# Reshaping a nanobody against a DUF6984 protein

The target was a DUF6984 family protein from Aureibaculum. The binding site lay across several of its strands and adjoining loops, a surface mixing aromatic, aliphatic and acidic side chains.

Target sequence: MKPIRDLTKEEIELTTYLLSLIPEFDVEIPKKAWTMDDEEMGSISFDLEGKAEFGEVLIQAEYEDTDGVTVLITLTEDKGGNLFELDFWKTDFTKLIEYPKPEKINQENDNN

Starting nanobody: QVQLQESGGGLVQAGGSLRLSCAASGTTSRILATGWYRQAPGKEREFVAAITLLGNTLYADSVKGRFTISRDNAKNTVYLQMNSLKPEDTAVYYCAVWGPGGSGPGRPYYWGQGTQVTVSS

Every structure and every change in binding described here was predicted, not measured. Residues are numbered sequentially along each chain, with no antibody numbering scheme.

At the start, the nanobody's framework residues Tyr37, Phe47 and Trp111 joined Trp98 and Tyr109 of its CDR3 loop around the target's Trp89, Thr91 and Phe93. Leu32 in CDR1 leaned on target Phe54, while CDR2 covered target Val57 and hydrogen-bonded to target Gln60. Each variant was built on the best design so far, the incumbent, and compared with it.

## A50M/L53N

With A50M/L53N, both in CDR2, predicted affinity decreased. Binder Met50 kept alanine's contact with target Trp89 and added Leu72, and binder Asn53 still lay against target Val57. However, binder Trp98 lost the target's Met41 and Phe93. Extra bulk at 50 may have disturbed the fit, or a polar amide may have suited valine less well than leucine did.

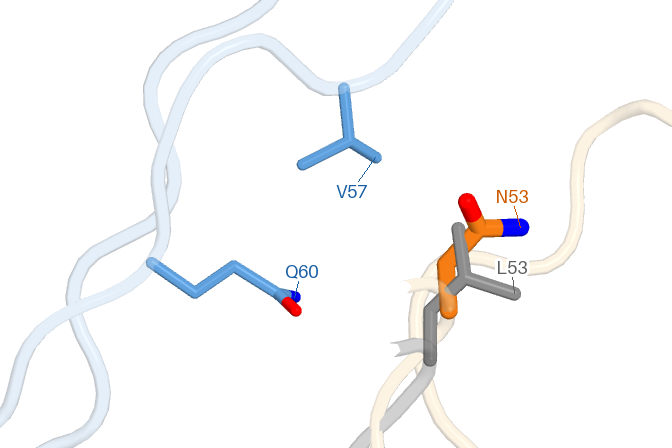
L53N beside target Val57 and Gln60, with the old side chain gray, the new one orange and target residues blue. The close-ups each come from a single predicted structure, whose polar contacts are dashed; the text counts only contacts that most of the models share.

## L32I/P100I

The swaps L32I/P100I left computed binding about level, and the starting design stayed. In CDR1, Ile32 retained the backbone hydrogen bond to target Gln60 but let go of Phe54. In CDR3, Ile100 reached target Phe84 as well as Phe54. Hydrophobic gains and losses may have cancelled.

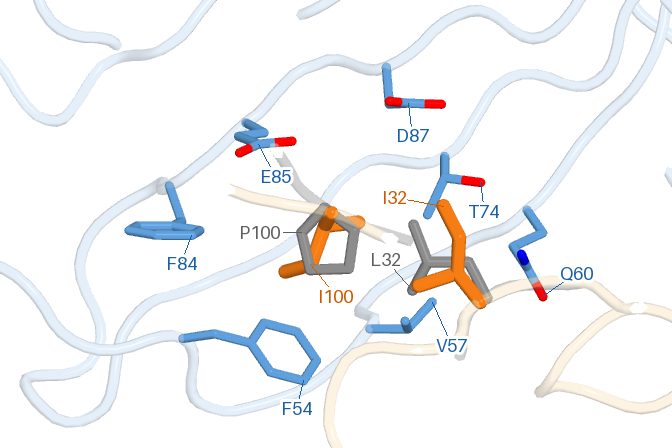
L32I/P100I among target Phe54, Gln60, Thr74 and Phe84.

## T52I/L54F

The CDR2 variant T52I/L54F underperformed in silico. Binder Thr52 had hydrogen-bonded to target Gln60, whereas isoleucine, lacking a hydroxyl, merely rested against it. The binder's new Phe54 spread over target Val57, Leu58, Ile59 and Asn109, but lost the backbone bond that leucine had made to Gln60. New surface contact apparently did not repay the missing hydrogen bonds.

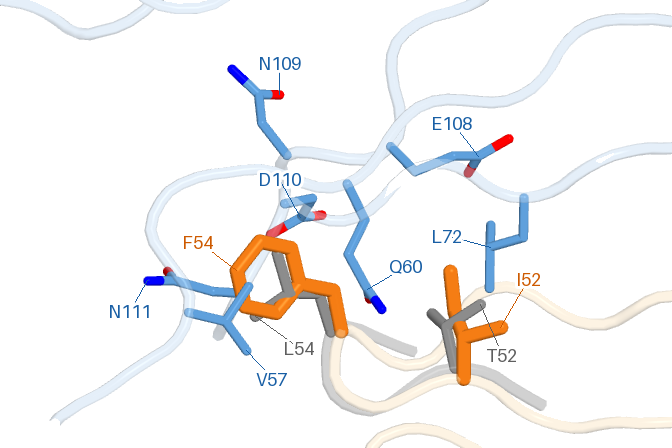
T52I/L54F near target Val57, Gln60, Leu72 and Asn109.

## R30S/P100A

For R30S/P100A, predicted affinity increased, and this variant became the incumbent. In CDR1, Ser30 only grazed target Phe54, as arginine had, and in CDR3, Ala100 preserved proline's contact with that ring. The gain appeared elsewhere, with binder Arg107 settling against target Asp87. Removing proline's backbone constraint may have let CDR3 adjust, although neither swap was tested alone.

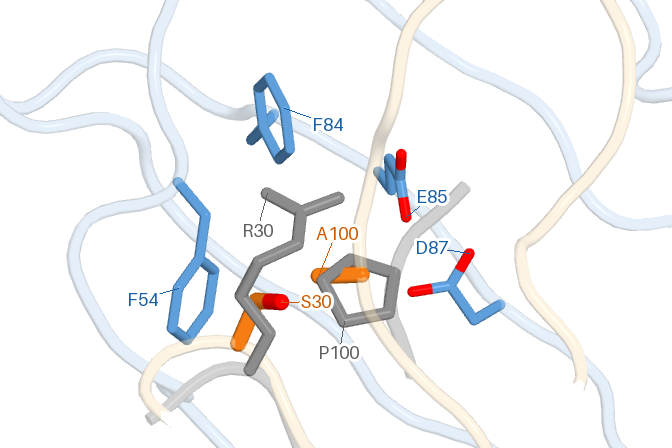
R30S/P100A with target Phe54, Phe84, Glu85 and Asp87.

## A33V/G106K

With A33V/G106K, computed binding went down. Val33 in CDR1 touched target Leu72 in addition to Trp89, and Lys106 in CDR3 met target Asp37, which glycine had only brushed. But the nanobody shifted on the target, losing the hydrogen bonds from its Leu32 backbone to target Gln60 and from its Tyr37 to target Trp89. A branched side chain at 33 may have been too bulky for the original fit.

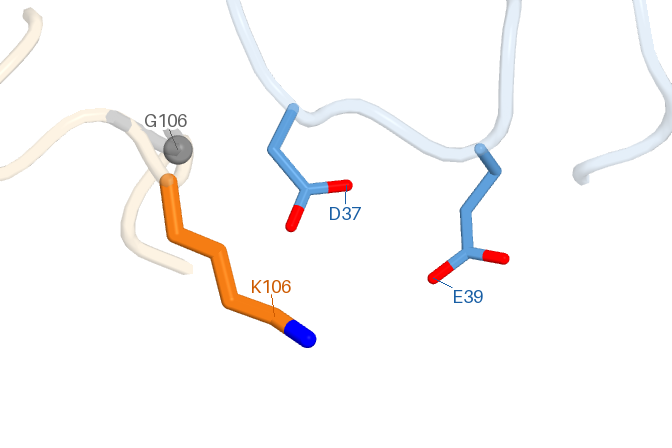
G106K beside target Asp37 and Glu39.

## S30R/L53G

The pair S30R/L53G underperformed the incumbent in silico. The binder's restored Arg30 lay against target Phe54, while its Gly53 traded contact with target Val57 for a backbone hydrogen bond to Gln60. Further hydrogen bonds formed elsewhere, so the cost plausibly came from uncovering the valine, bringing back arginine, or both.

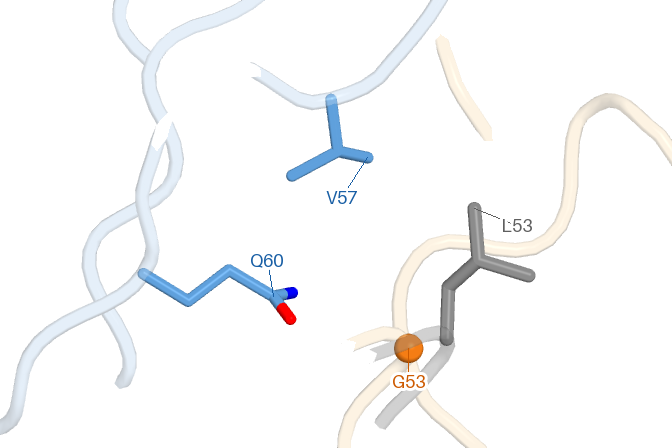
L53G next to target Val57 and Gln60.

## L32Y/G101A

L32Y/G101A made little difference to predicted affinity and was not kept. Binder Tyr32 held leucine's contacts, extended to target Val57 and Thr76, and hydrogen-bonded to Glu85. Binder Ala101 kept glycine's backbone bond to that same glutamate. The interface looked richer, and the contacts do not clearly explain why nothing came of it.

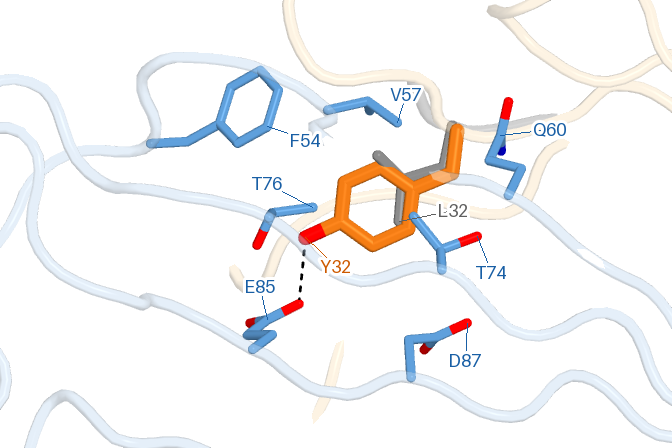
L32Y among target Phe54, Val57, Thr74, Thr76 and Glu85.

## L53S/Y109K

After L53S/Y109K, predicted affinity decreased. Binder Ser53 scarcely reached target Val57, and binder Lys109 found no lasting partner where tyrosine had lain against target Phe93. Both swaps removed nonpolar contact, which probably outweighed a new salt bridge between binder Arg107 and target Glu39.

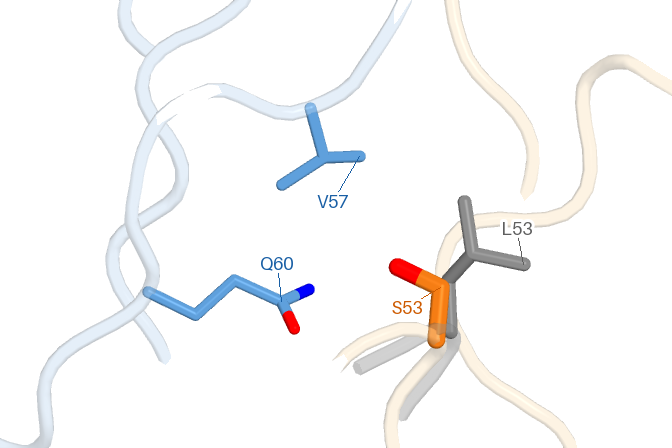
L53S with target Val57 and Gln60.

## G35A/L53K

The variant G35A/L53K outperformed the incumbent in silico and replaced it. Ala35 in CDR1 set a methyl group against target Trp89, which glycine had hardly contacted. Binder Lys53 stayed against target Val57 and added a backbone hydrogen bond to Gln60.

Lysine carries its charge at the end of a long hydrocarbon stem, so it may have stood in for leucine in a way that asparagine, glycine and serine could not. Still, either swap could have supplied the gain.

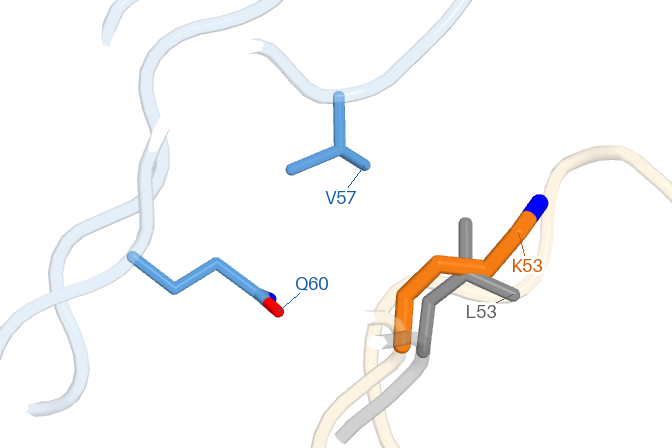
L53K alongside target Val57 and Gln60.

## N56D/G106S

With N56D/G106S, computed binding hardly moved, and the incumbent stayed. In CDR2, Asn56 had been only loosely engaged; aspartate met target Glu108, gaining contact but bringing like charges together. Binder Ser106 remained as peripheral as glycine, while neighbouring Pro105 gained a backbone hydrogen bond to target Asp37. Small opposing effects may have balanced out.

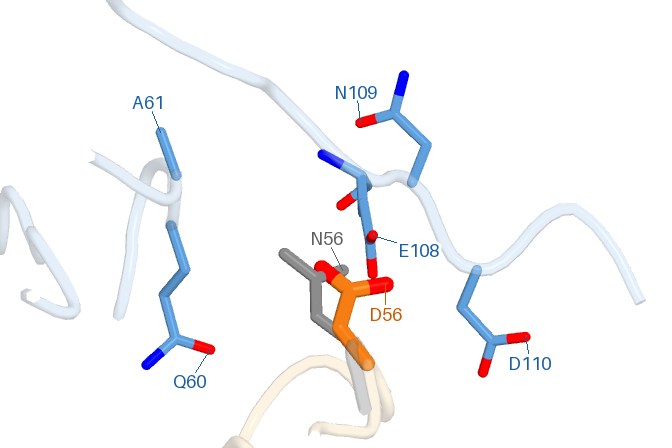
N56D near target Gln60, Glu108, Asn109 and Asp110.

## S29G/L54P

S29G/L54P sent computed binding down. Binder position 29 was marginal to the interface before and after. At binder position 54, proline lost leucine's contact with target Ile59 and its backbone hydrogen bond to Gln60, and binder Leu32 lost its own bond to that glutamine. Proline has no backbone amide hydrogen and restricts loop shape, making it the likelier cause.

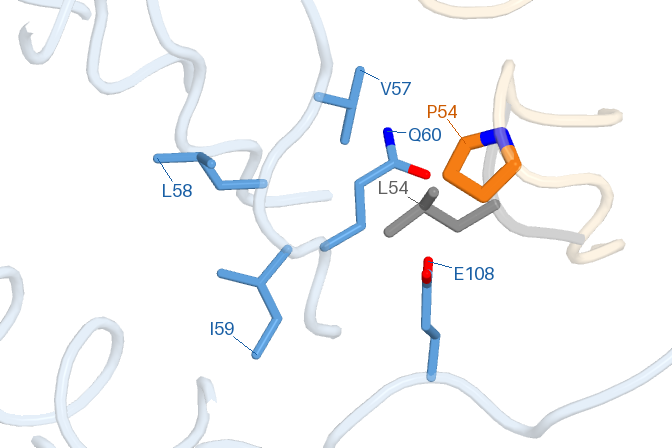
L54P beside target Val57, Ile59 and Gln60.

## W98S/Y109F

With the CDR3 swaps W98S/Y109F, predicted affinity increased, and both were carried forward. Binder Trp98 had touched target Thr74, Asp87, Phe88 and Trp89; serine kept only Trp89. Meanwhile, binder Phe109 reached target Met41 and Trp89 as well as tyrosine's old partner, Phe93. Farther away, binder Thr57 and Tyr59 gained backbone hydrogen bonds to the target's tail at Asn109 and Asp110.

Removing the large indole may have made room for the phenyl ring and let the surfaces settle differently, but the swaps' contributions could not be separated.

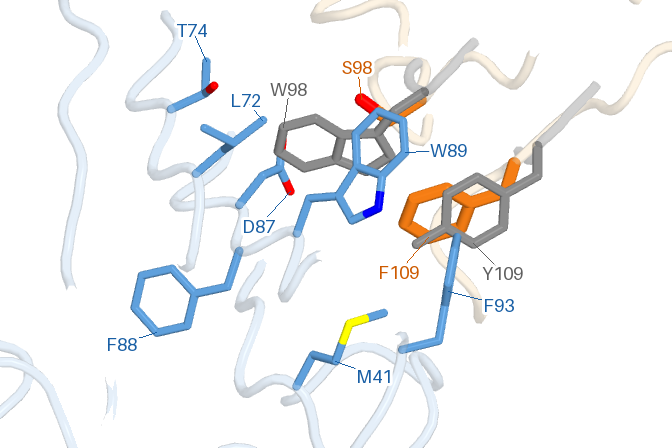
W98S/Y109F among target Met41, Thr74, Asp87, Phe88, Trp89 and Phe93.

## S30V/G104H

The variant S30V/G104H roughly matched the incumbent in silico and was set aside. Binder position 30 still only skimmed target Phe54, and binder position 104 did the same at target Trp34. Neither side chain seemed engaged enough to matter.

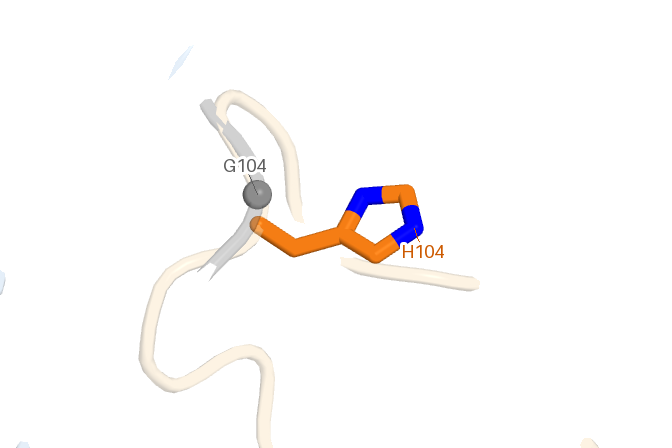
G104H, with no target residue close enough to be drawn.

## T52I/F109W

For T52I/F109W, predicted affinity decreased sharply. Binder Ile52 again gave up the hydrogen bond to target Gln60, despite adding contact with Leu72 and Glu108. Binder Trp109 kept target Trp89 and Phe93 but lost Met41, and binder Thr57 lost backbone bonds to the target's tail. A missing hydroxyl and an oversized ring could both have contributed.

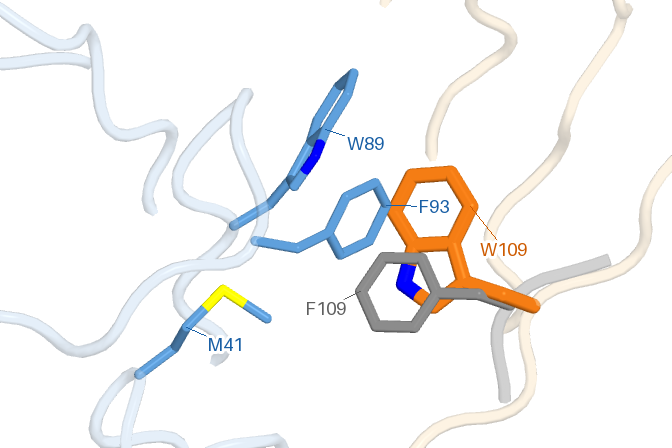
F109W with target Met41, Trp89 and Phe93.

## G101Q/P105T

G101Q/P105T left computed binding essentially unchanged and was not retained. In CDR3, Gln101 added contact with target Met36, and Thr105 with target Met1. Their backbone hydrogen bonds, to target Glu85 and Asp37 respectively, persisted, and the extra side-chain contact seemed to count for little.

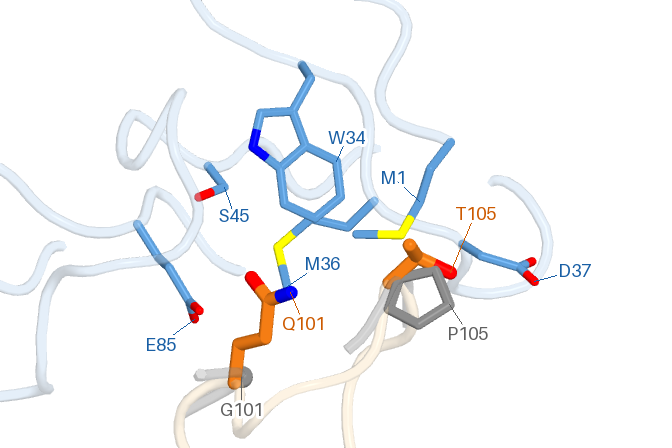
G101Q/P105T near target Met1, Met36, Asp37 and Glu85.

## Y59F/G101R

With Y59F/G101R, predicted affinity held about steady, so the incumbent remained. Binder Arg101 kept the backbone bond to target Glu85, formed salt bridges with Asp47 and Glu85, and lay along Trp34 and Met36. In CDR2, Phe59 lost the backbone bond to target Asp110. That loss may have offset a gain, or the salt bridges may have been worth little, as is common where water competes for the charges.

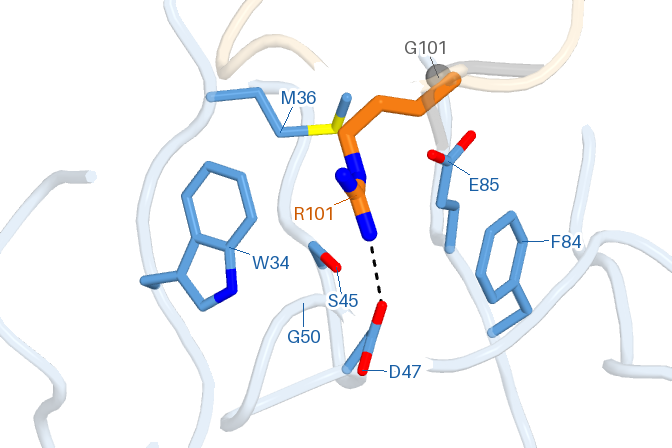
G101R among target Trp34, Met36, Asp47 and Glu85.

## G101S/P105G

The swaps G101S/P105G performed much like the incumbent in silico and were dropped. Binder Ser101 preserved the backbone bond to target Glu85, whereas binder Gly105 lost proline's bond to target Asp37. A salt bridge from binder Lys64 to target Asp110 also disappeared, suggesting that neither lost interaction was essential.

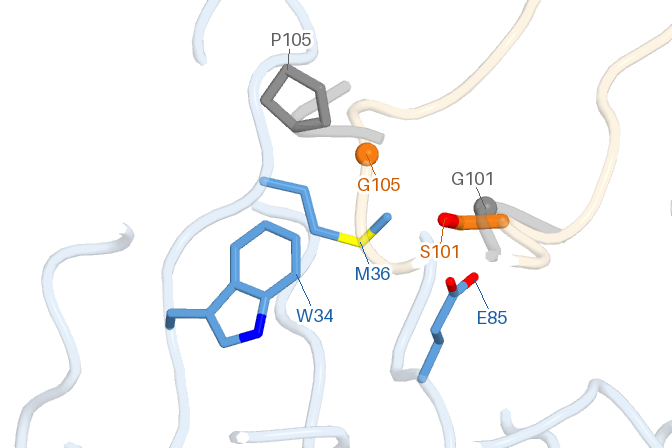
G101S/P105G beside target Trp34, Met36 and Glu85.

## G106K/R107K

G106K/R107K produced no clear change in computed binding and was not adopted. Binder Lys107 lost arginine's contacts with target Met36 and Ser43, but preserved the salt bridge to Asp87 and the hydrogen bond to the Phe88 backbone. Either positive side chain apparently served. Binder Lys106 again met target Asp37, and its tolerance here pointed toward A33V as the earlier liability, though the background differed.

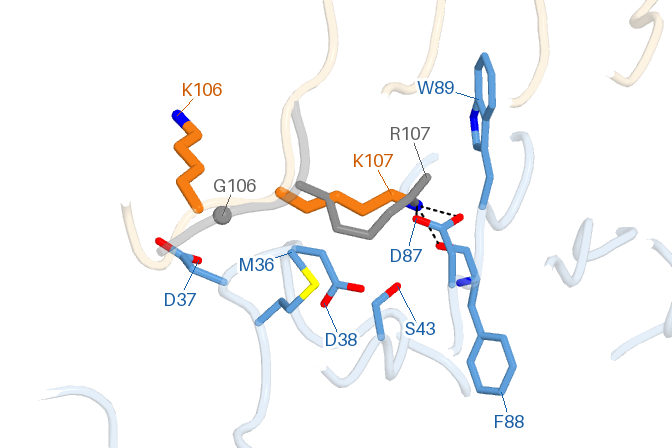
G106K/R107K with target Asp37, Asp38, Asp87 and Phe88.

## Y59V/G101S

After Y59V/G101S, predicted affinity was about the same, and the incumbent stood. Binder Val59 had no stable contact where tyrosine had bonded through its backbone to target Asp110. Binder Ser101 added a side-chain hydrogen bond to target Glu85. Loosening the hold on the target's tail appeared to be either cheap or compensated.

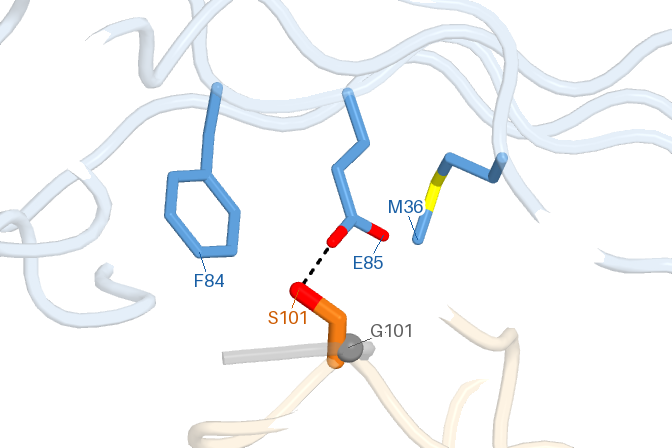
G101S near target Met36, Phe84 and Glu85.

## R30S/G35A/L53K/W98S/P100A/Y109F

The best design overall combined R30S/P100A, G35A/L53K and W98S/Y109F. It far outperformed the starting nanobody in silico, and its interface was predicted with confidence.

Final nanobody: QVQLQESGGGLVQAGGSLRLSCAASGTTSSILATAWYRQAPGKEREFVAAITKLGNTLYADSVKGRFTISRDNAKNTVYLQMNSLKPEDTAVYYCAVSGAGGSGPGRPFYWGQGTQVTVSS

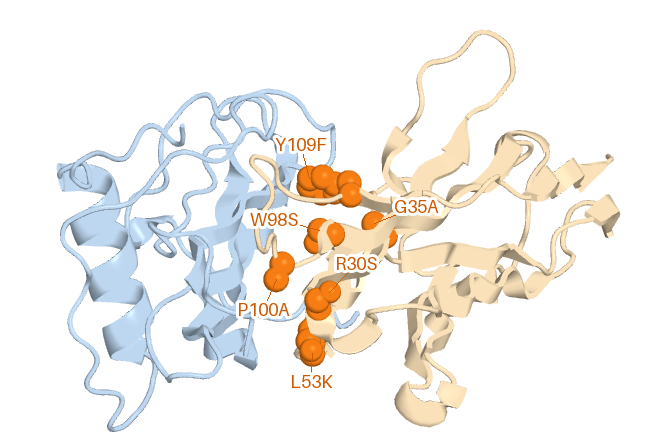
The whole final complex, with the target pale blue, the binder pale orange and side chains that differ from the start as orange spheres.

## What this target wants from a binder

The predictions favored close, uncrowded coverage of target Trp89, Thr91 and Phe93. The binder supplied it with aromatic rings at Tyr37, Phe47, Phe109 and Trp111, and small residues at Ala33, Ala35, Ala96 and Ser98.

They also favored hydrogen bonds around target Gln60, from binder Thr52 and the backbones of Leu32, Lys53 and Leu54. Long side chains at binder positions 53 and 54 covered target Val57, while binder Leu32 and Ala100 covered target Phe54. A positive side chain at binder position 107 paired with target Asp87. Binder position 101 bonded to target Glu85 through its backbone and accepted very different side chains without evident benefit.

Because swaps came in pairs, the cautions remain inferences. The predictions argued against isoleucine at binder position 52, proline or phenylalanine at 54, glycine or short polar residues at 53, arginine at 30, added bulk at 33 or 50, and lysine or tryptophan at 109. Overall, they favored preserving the hydrogen bonds to target Gln60 and the fit around target Trp89 over collecting extra contacts at the rim.